How can a small helical protein grip a surface where nonpolar side chains lie among charged and polar ones? That is the problem posed by this site on 7,8-dihydroneopterin aldolase from Acetobacteraceae.

Target: MGAGARPDGHGRMMYAPDAERGRRVVFLRGLELMARLGIHPHEKAAPQRIRLDVELLVRDEAAPAGVGPDDFRRVVDYQRLVELARAVVATGHVLLVETLAERIAAAALQDARVERARVTVEKPEAFSDVSAVGVVVERRRQENDLAGGSANFPP

Starting 64-residue minibinder: MTRRERIEAEIVNDRRTVRALKLLIRVIYANGGPKTPIERLLNRGAKKNIKLLKKEIKRKERRL

Folding the sequences together gives this model.
């Protein structure tokens, strides 16, 4: 029976959690920001509204053994993820929406517990008769990245 | 929303953005500093925009 397949894209979770393998999904959805983005003259003249979704597949080594400790250091801090996304958008004008999405994904991967980062950037103001256009990008932690990858998002 | 309330909200948002930009810099340096072209660009952009926003905050505070 063909499921009513939902396409990969914004508004749906791509990653699946797996407590036995020590994997969780951390996300933000629908973060609206004003961004300096685009190649057209009107886009260079003024910021435009964008909408961000970020989805992270993260390691949680305690999860296979059970519920685990109630300790915020154990988890990726989604408040800091929001702040990091805001910061990347605020670093200046970006020509391509793909580039912005890639930079947010790269920033999220700086926390060693993040194995994959999927970033959606939408431009809801691009066409009056389209609810939004945009891109989805994904970045994965490389197998040969820094040994132990020790940095968490700092306080 | 009154004019004063609007300016105050802008200042709050600008300060939040400064804190976020400082976090980005700390994350980059926690990983050993800006090593890649992307990290170097983000670090420079963050520092530049912190300076600009601090000036904007002072300007807006004078208008209250």
């Amino acid at each position: 029976m063909g499921a009513g397949a939902r396409p990969d894209g914004h508004g749906r979770m791509m990653y699946a959690p797996d407590a036995e393998r020590g994997r969780r999904v951390v996300f933000l959805r629908g973060l609206e920001l004003m961004a300096r983005l685009g190649i057209h003259p009107h886009e260079k003249a003024a910021p435009q509204r964008i909408r961000l979704d970020v989805e992270l597949l993260v390691r949680d080594e305690a999860a296979p053994a059970g519920v685990g400790p109630d300790d915020f250091r154990r988890v990726v801090d989604y408040q800091r993820l929001v702040e990091l996304a805001r910061a990347v958008v605020a670093t200046g004008h970006v020509l391509l929406v793909e580039t912005l999405a890639e930079r947010i994904a790269a920033a999220a991967l700086q926390d060693a517990r993040v194995e994959r980062a999927r970033v959606t950037v939408e431009k809801p103001e691009a066409f009056s008769d389209v609810s939004a256009v945009g891109v989805v990008v994904e970045r994965r932690r490389q197998e040969n990245d820094l040994a132990g990858g020790s940095a968490n998002f700092p306080p | 929303m009154t004019r004063r309330e609007r300016i105050e909200a802008e200042i709050v948002n600008d300060r939040r953005t400064v804190r976020a930009l400082k976090l980005l810099i700390r994350v980059i340096y926690a990983n050993g500093g800006p090593k890649t072209p992307i990290e170097r660009l983000l670090n420079r952009g963050a520092k530049k925009n912190i300076k600009l926003l601090k000036k904007e905050i002072k300007r807006k505070e004078r208008r209250l």

All structures and effects here are computed predictions, untested by experiment. Each step alters the template, meaning the best binder so far.

Problem: I to S at position 28 replaces a side chain that grazes target Q110. Is predicted binding tighter or looser?

Solution: Neither, really, so the template stays. S28 hydrogen-bonds to target Q110, but binder N31 and E39 lose their bonds to that side chain, and binder R26 loses its bond to the target backbone. Gains and losses may cancel.

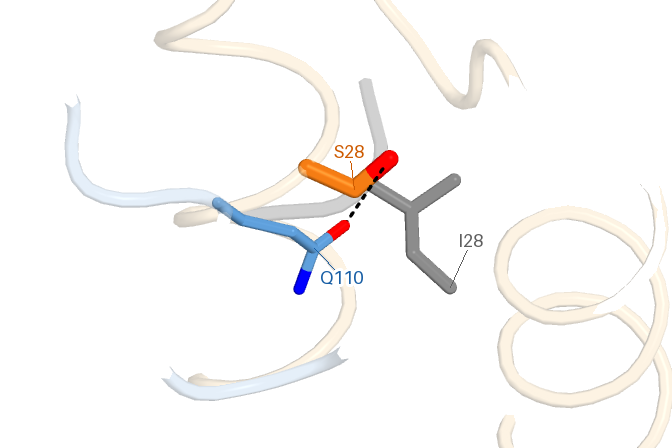
I to S at position 28 beside target Q110, with the old side chain gray, the new one orange and target residues blue. Dashes in these pictures mark polar contacts in a single prediction; only those that persist from model to model count as bonds in the text.

Problem: N to I at position 49 removes a hydrogen bond to the backbone of target A90. Is this variant predicted to bind more tightly than the template?

Solution: No; predicted binding is weaker. No reliable bound arrangement emerges, perhaps because isoleucine cannot satisfy the backbone's polar groups.

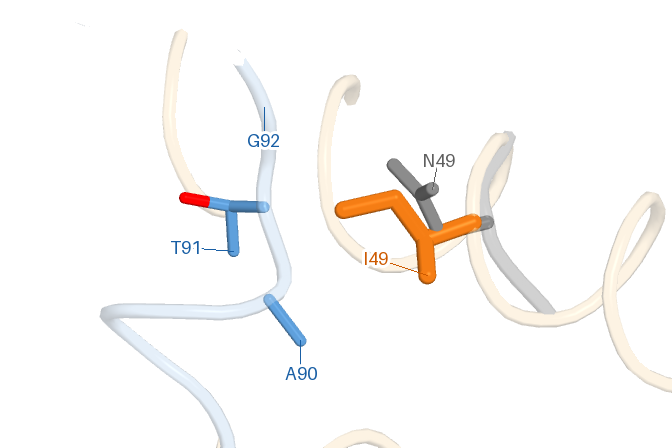
N to I at position 49, overlaid on the earlier pose near target A90, T91 and G92.

Problem: Binder A20 rests against target E83, R86 and A87. How is modelled binding affected by A to K at position 20?

Solution: Negatively. The binder's placement becomes uncertain. Lysine is probably too long, and it brings positive charge toward target R86.

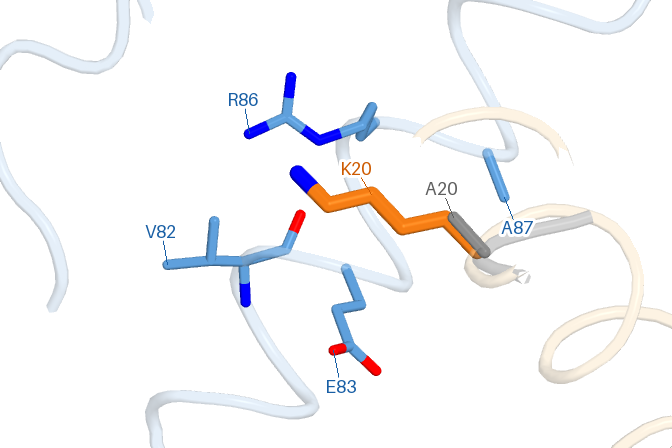
A to K at position 20, overlaid on the earlier pose near target E83, R86 and A87.

Problem: Binder L21 lies against target A87 and A90, and binder N49 bonds to the latter's backbone. Tighter or looser after L to I at position 21 and N to K at position 49?

Solution: Neither, by prediction, and the pair is dropped. I21 keeps only target A87, while K49 lies along target A90 and T91. Contacts gained and lost elsewhere may balance out.

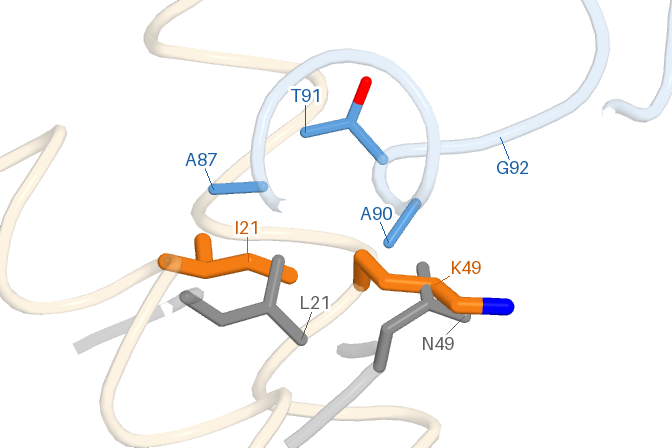
L to I at position 21 and N to K at position 49, with target A87, A90 and T91.

Problem: A to N at position 46 enlarges a residue that just reaches target T91. Should the variant bind more tightly?

Solution: No; computed binding weakens. There is no dependable pose to inspect, but asparagine may need more room than is available.

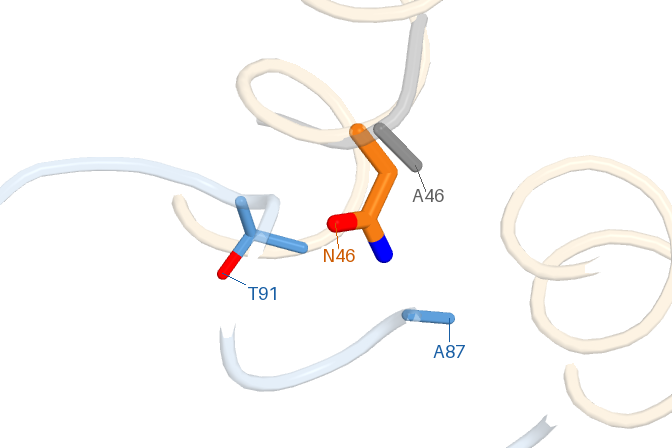
A to N at position 46, overlaid on the earlier pose near target A87 and T91.

Problem: N to E at position 13 and I to V at position 38 replace residues that skim target R86 and R103, respectively. How is predicted binding affected?

Solution: Positively, and both changes enter the template. E13 forms a salt bridge with target R86, while V38 still only skims target R103. The charge pair is a plausible cause, though this step does not isolate it.

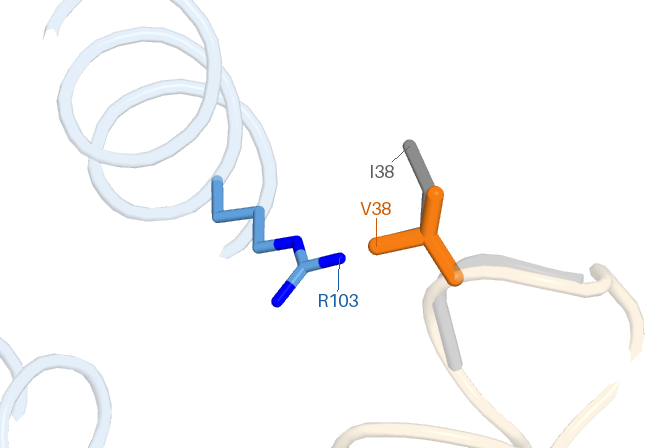
I to V at position 38 beside target R103.

Problem: Tighter or looser after A to I at position 20, where alanine nestles against target E83, R86 and A87?

Solution: Far looser, the prediction says. No convincing complex forms, suggesting that a branched side chain crowds the target helix even without a charge.

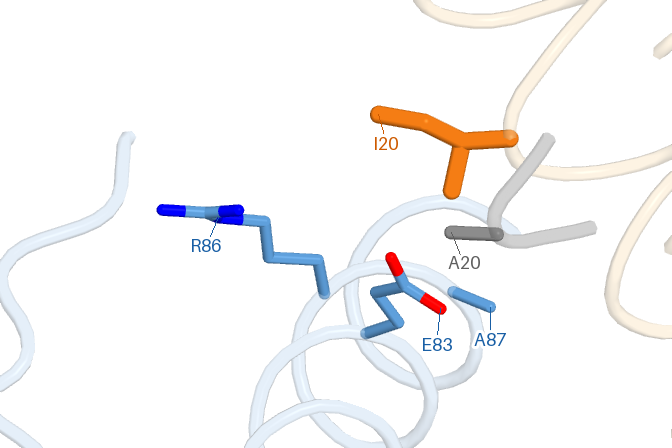
A to I at position 20 with target E83, R86 and A87.

Problem: Binder V27 contacts target Q110, F153 and P154, and binder E39 hydrogen-bonds to that glutamine. Do V to S at position 27 and E to T at position 39 strengthen binding?

Solution: No; it is expected to weaken. S27 only brushes target Q110, and T39 leans on it without the hydrogen bond. Losing valine's nonpolar contacts may be the cost, but either change could contribute.

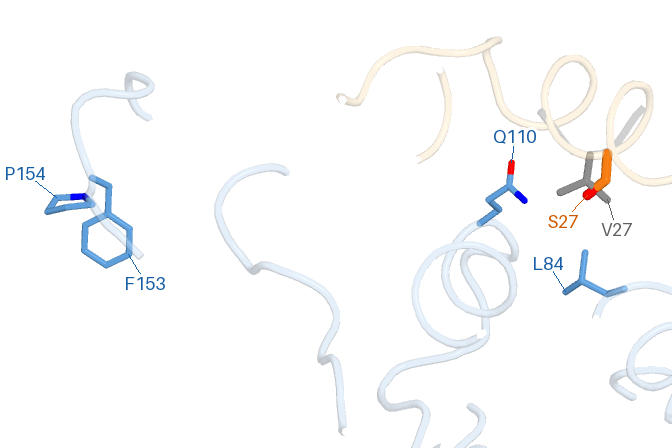
V to S at position 27 with target L84, Q110, F153 and P154.

Problem: Binder L41 sits against target R103. How does modelled binding respond to L to E at position 41?

Solution: Very positively, giving a new template. E41 hardly contacts target R103, and binder E13 loses its salt bridge, so the contacts do not explain the gain. Longer-range attraction to the arginine is one possibility.

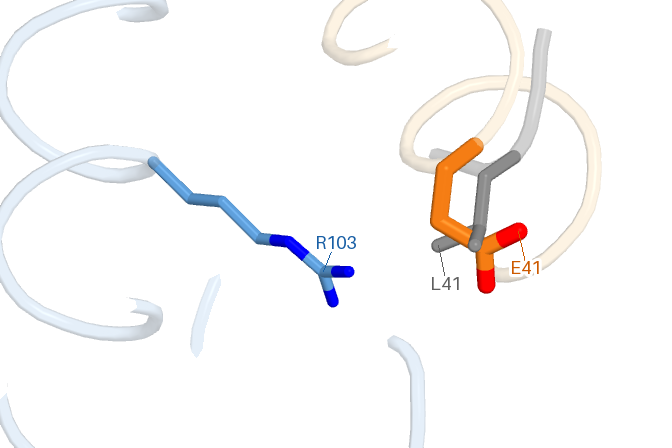
L to E at position 41 beside target R103.

Problem: On this template, A46 still grazes target T91. Tighter or looser after A to N at position 46?

Solution: Much looser, as computed. Again the binder finds no reliable placement, consistent with limited space here.

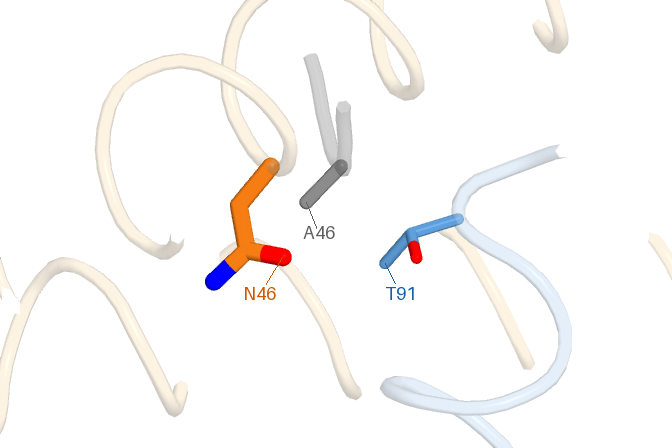
A to N at position 46 beside target T91.

Problem: G to S at position 45 adds a side chain where glycine lightly touches target T91. Does the variant bind more tightly?

Solution: No; predicted binding is weaker, although S45 now presses against target T91. The added contact may not repay the cost of shielding a hydroxyl from water.

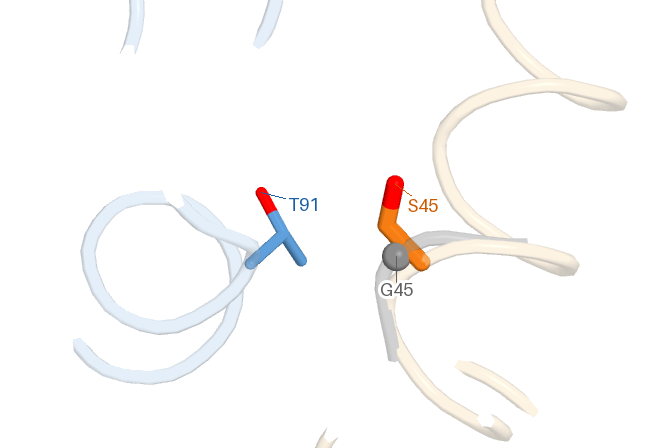
G to S at position 45 beside target T91.

Problem: Binder L21 meets target A87 and A90, while binder L23 spans target R80, E83, L84 and P154. How do L to M at position 21 and L to V at position 23 affect computed binding?

Solution: Very negatively. M21 adds contact with target T91, but V23 scarcely reaches target R80 and L84. Shortening position 23 is the likelier cause, though the changes are not tested separately.

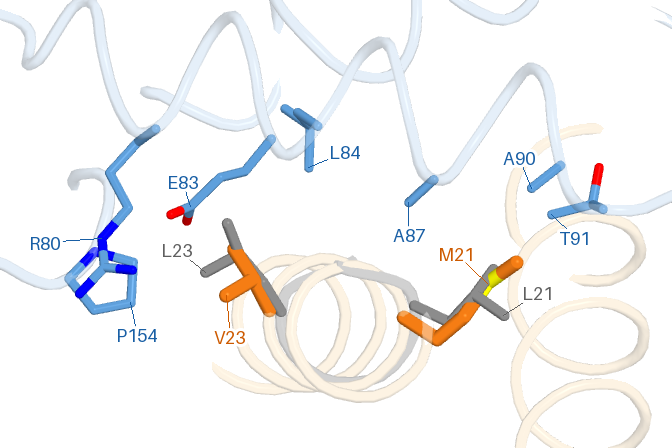
L to M at position 21 and L to V at position 23, with target R80, E83, L84, A87, A90, T91 and P154.

Problem: Binder R16 holds its positive charge close to target R86. Tighter or looser after R to I at position 16?

Solution: Tighter, by prediction, and the template takes the change. I16 makes no steady target contact at this step, so relief of repulsion is the likely benefit. Binder N31 also gains contact with target G149 and a hydrogen bond to the backbone of target S150.

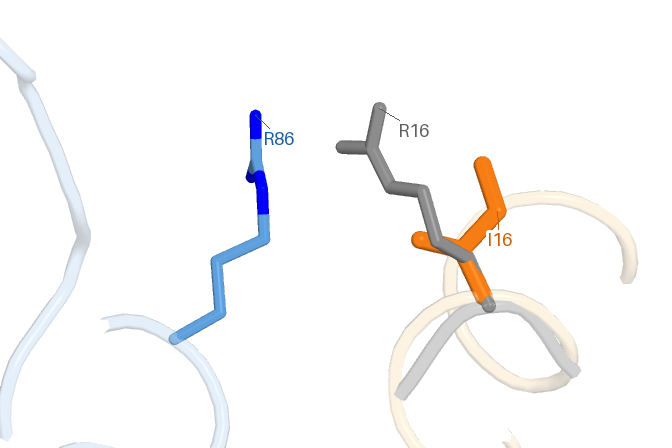
R to I at position 16 beside target R86.

Problem: Binder N31 hydrogen-bonds to the target backbone at Q110, S150 and A151, bonds to the Q110 side chain and touches G149. Does N to F at position 31 tighten binding?

Solution: No; modelled binding is far weaker, with no trustworthy pose. Phenylalanine's ring cannot replace those hydrogen bonds and is probably too bulky.

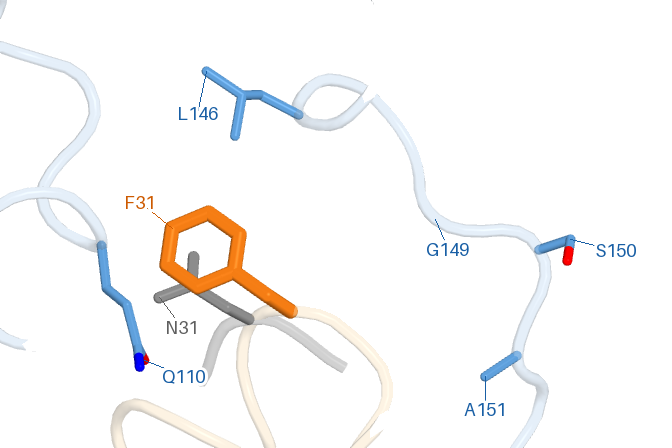
N to F at position 31 with target Q110, G149, S150 and A151.

Problem: Binder A20 touches target E83 and A87, and binder L23 covers target R80, E83, L84 and P154. How is predicted binding affected by A to L at position 20 and L to A at position 23?

Solution: Very negatively. L20 contacts target E83, R86 and A87, but A23 only grazes target P154, and binder L24 and N31 lose contacts. Added bulk and a new gap may together unseat the helix.

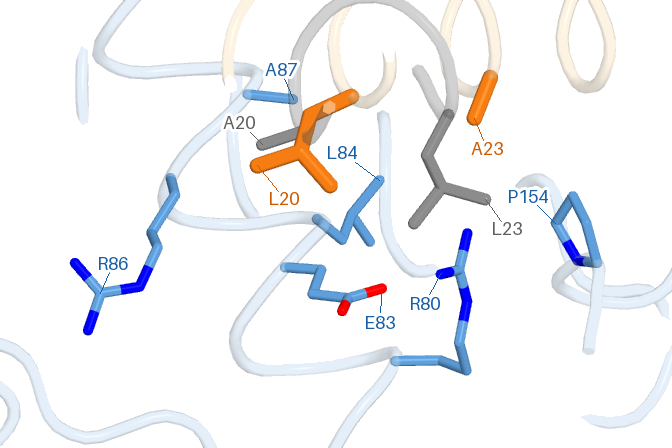
A to L at position 20 and L to A at position 23, with target R80, E83, L84, R86, A87 and P154.

Problem: Binder E39 hydrogen-bonds to target Q110. Tighter or looser after E to M at position 39?

Solution: Tighter, as modelled, and the change is kept. M39 lies across target A106 and Q110, and binder L42 regains target T91. Nonpolar packing apparently outweighs both the lost bonds to the Q110 side chain and the new proximity of binder R26 to target R80.

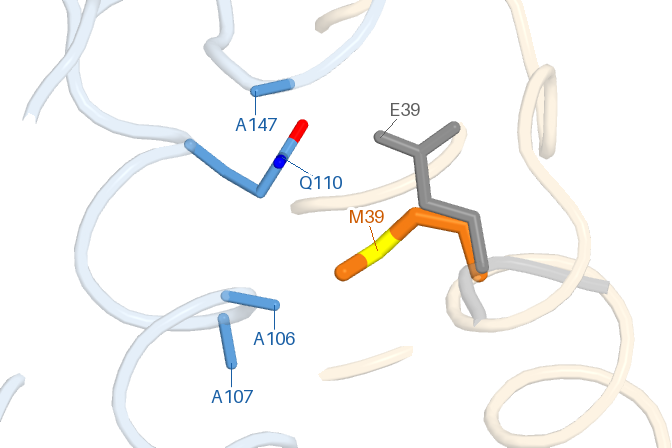
E to M at position 39 with target A106, A107 and Q110.

The best design carries E13, I16, V38, M39 and E41, and is predicted to bind far better than the starting one.

Its sequence: MTRRERIEAEIVEDRITVRALKLLIRVIYANGGPKTPVMRELNRGAKKNIKLLKKEIKRKERRL

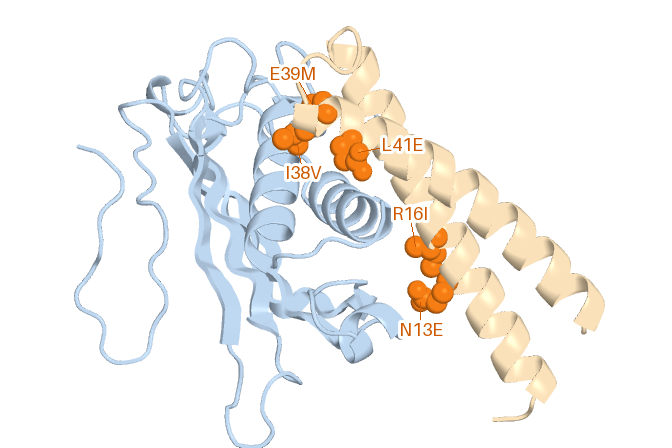
The final complex, with the target pale blue, the binder pale orange and side chains that differ from the start as orange spheres.

What does this target want from a binder? On the binder's first helix, the predictions favor a small A20 against target E83, R86 and A87, surrounded by nonpolar L21, L23, L24 and V27, with the amide of N31 bonding to the target backbone. On the second, they favor M39 over target A106 and Q110, L42 against target V88 and T91, and a polar residue such as asparagine at position 49. They also prefer glutamate at position 41 near target R103, and an uncharged residue over arginine at position 16 near target R86.

The predictions argue against enlarging binder positions 20, 45 and 46, and against nonpolar replacements for N31 or N49. Shrinking binder L23 or V27 also looks unfavorable, though that evidence comes only from paired changes.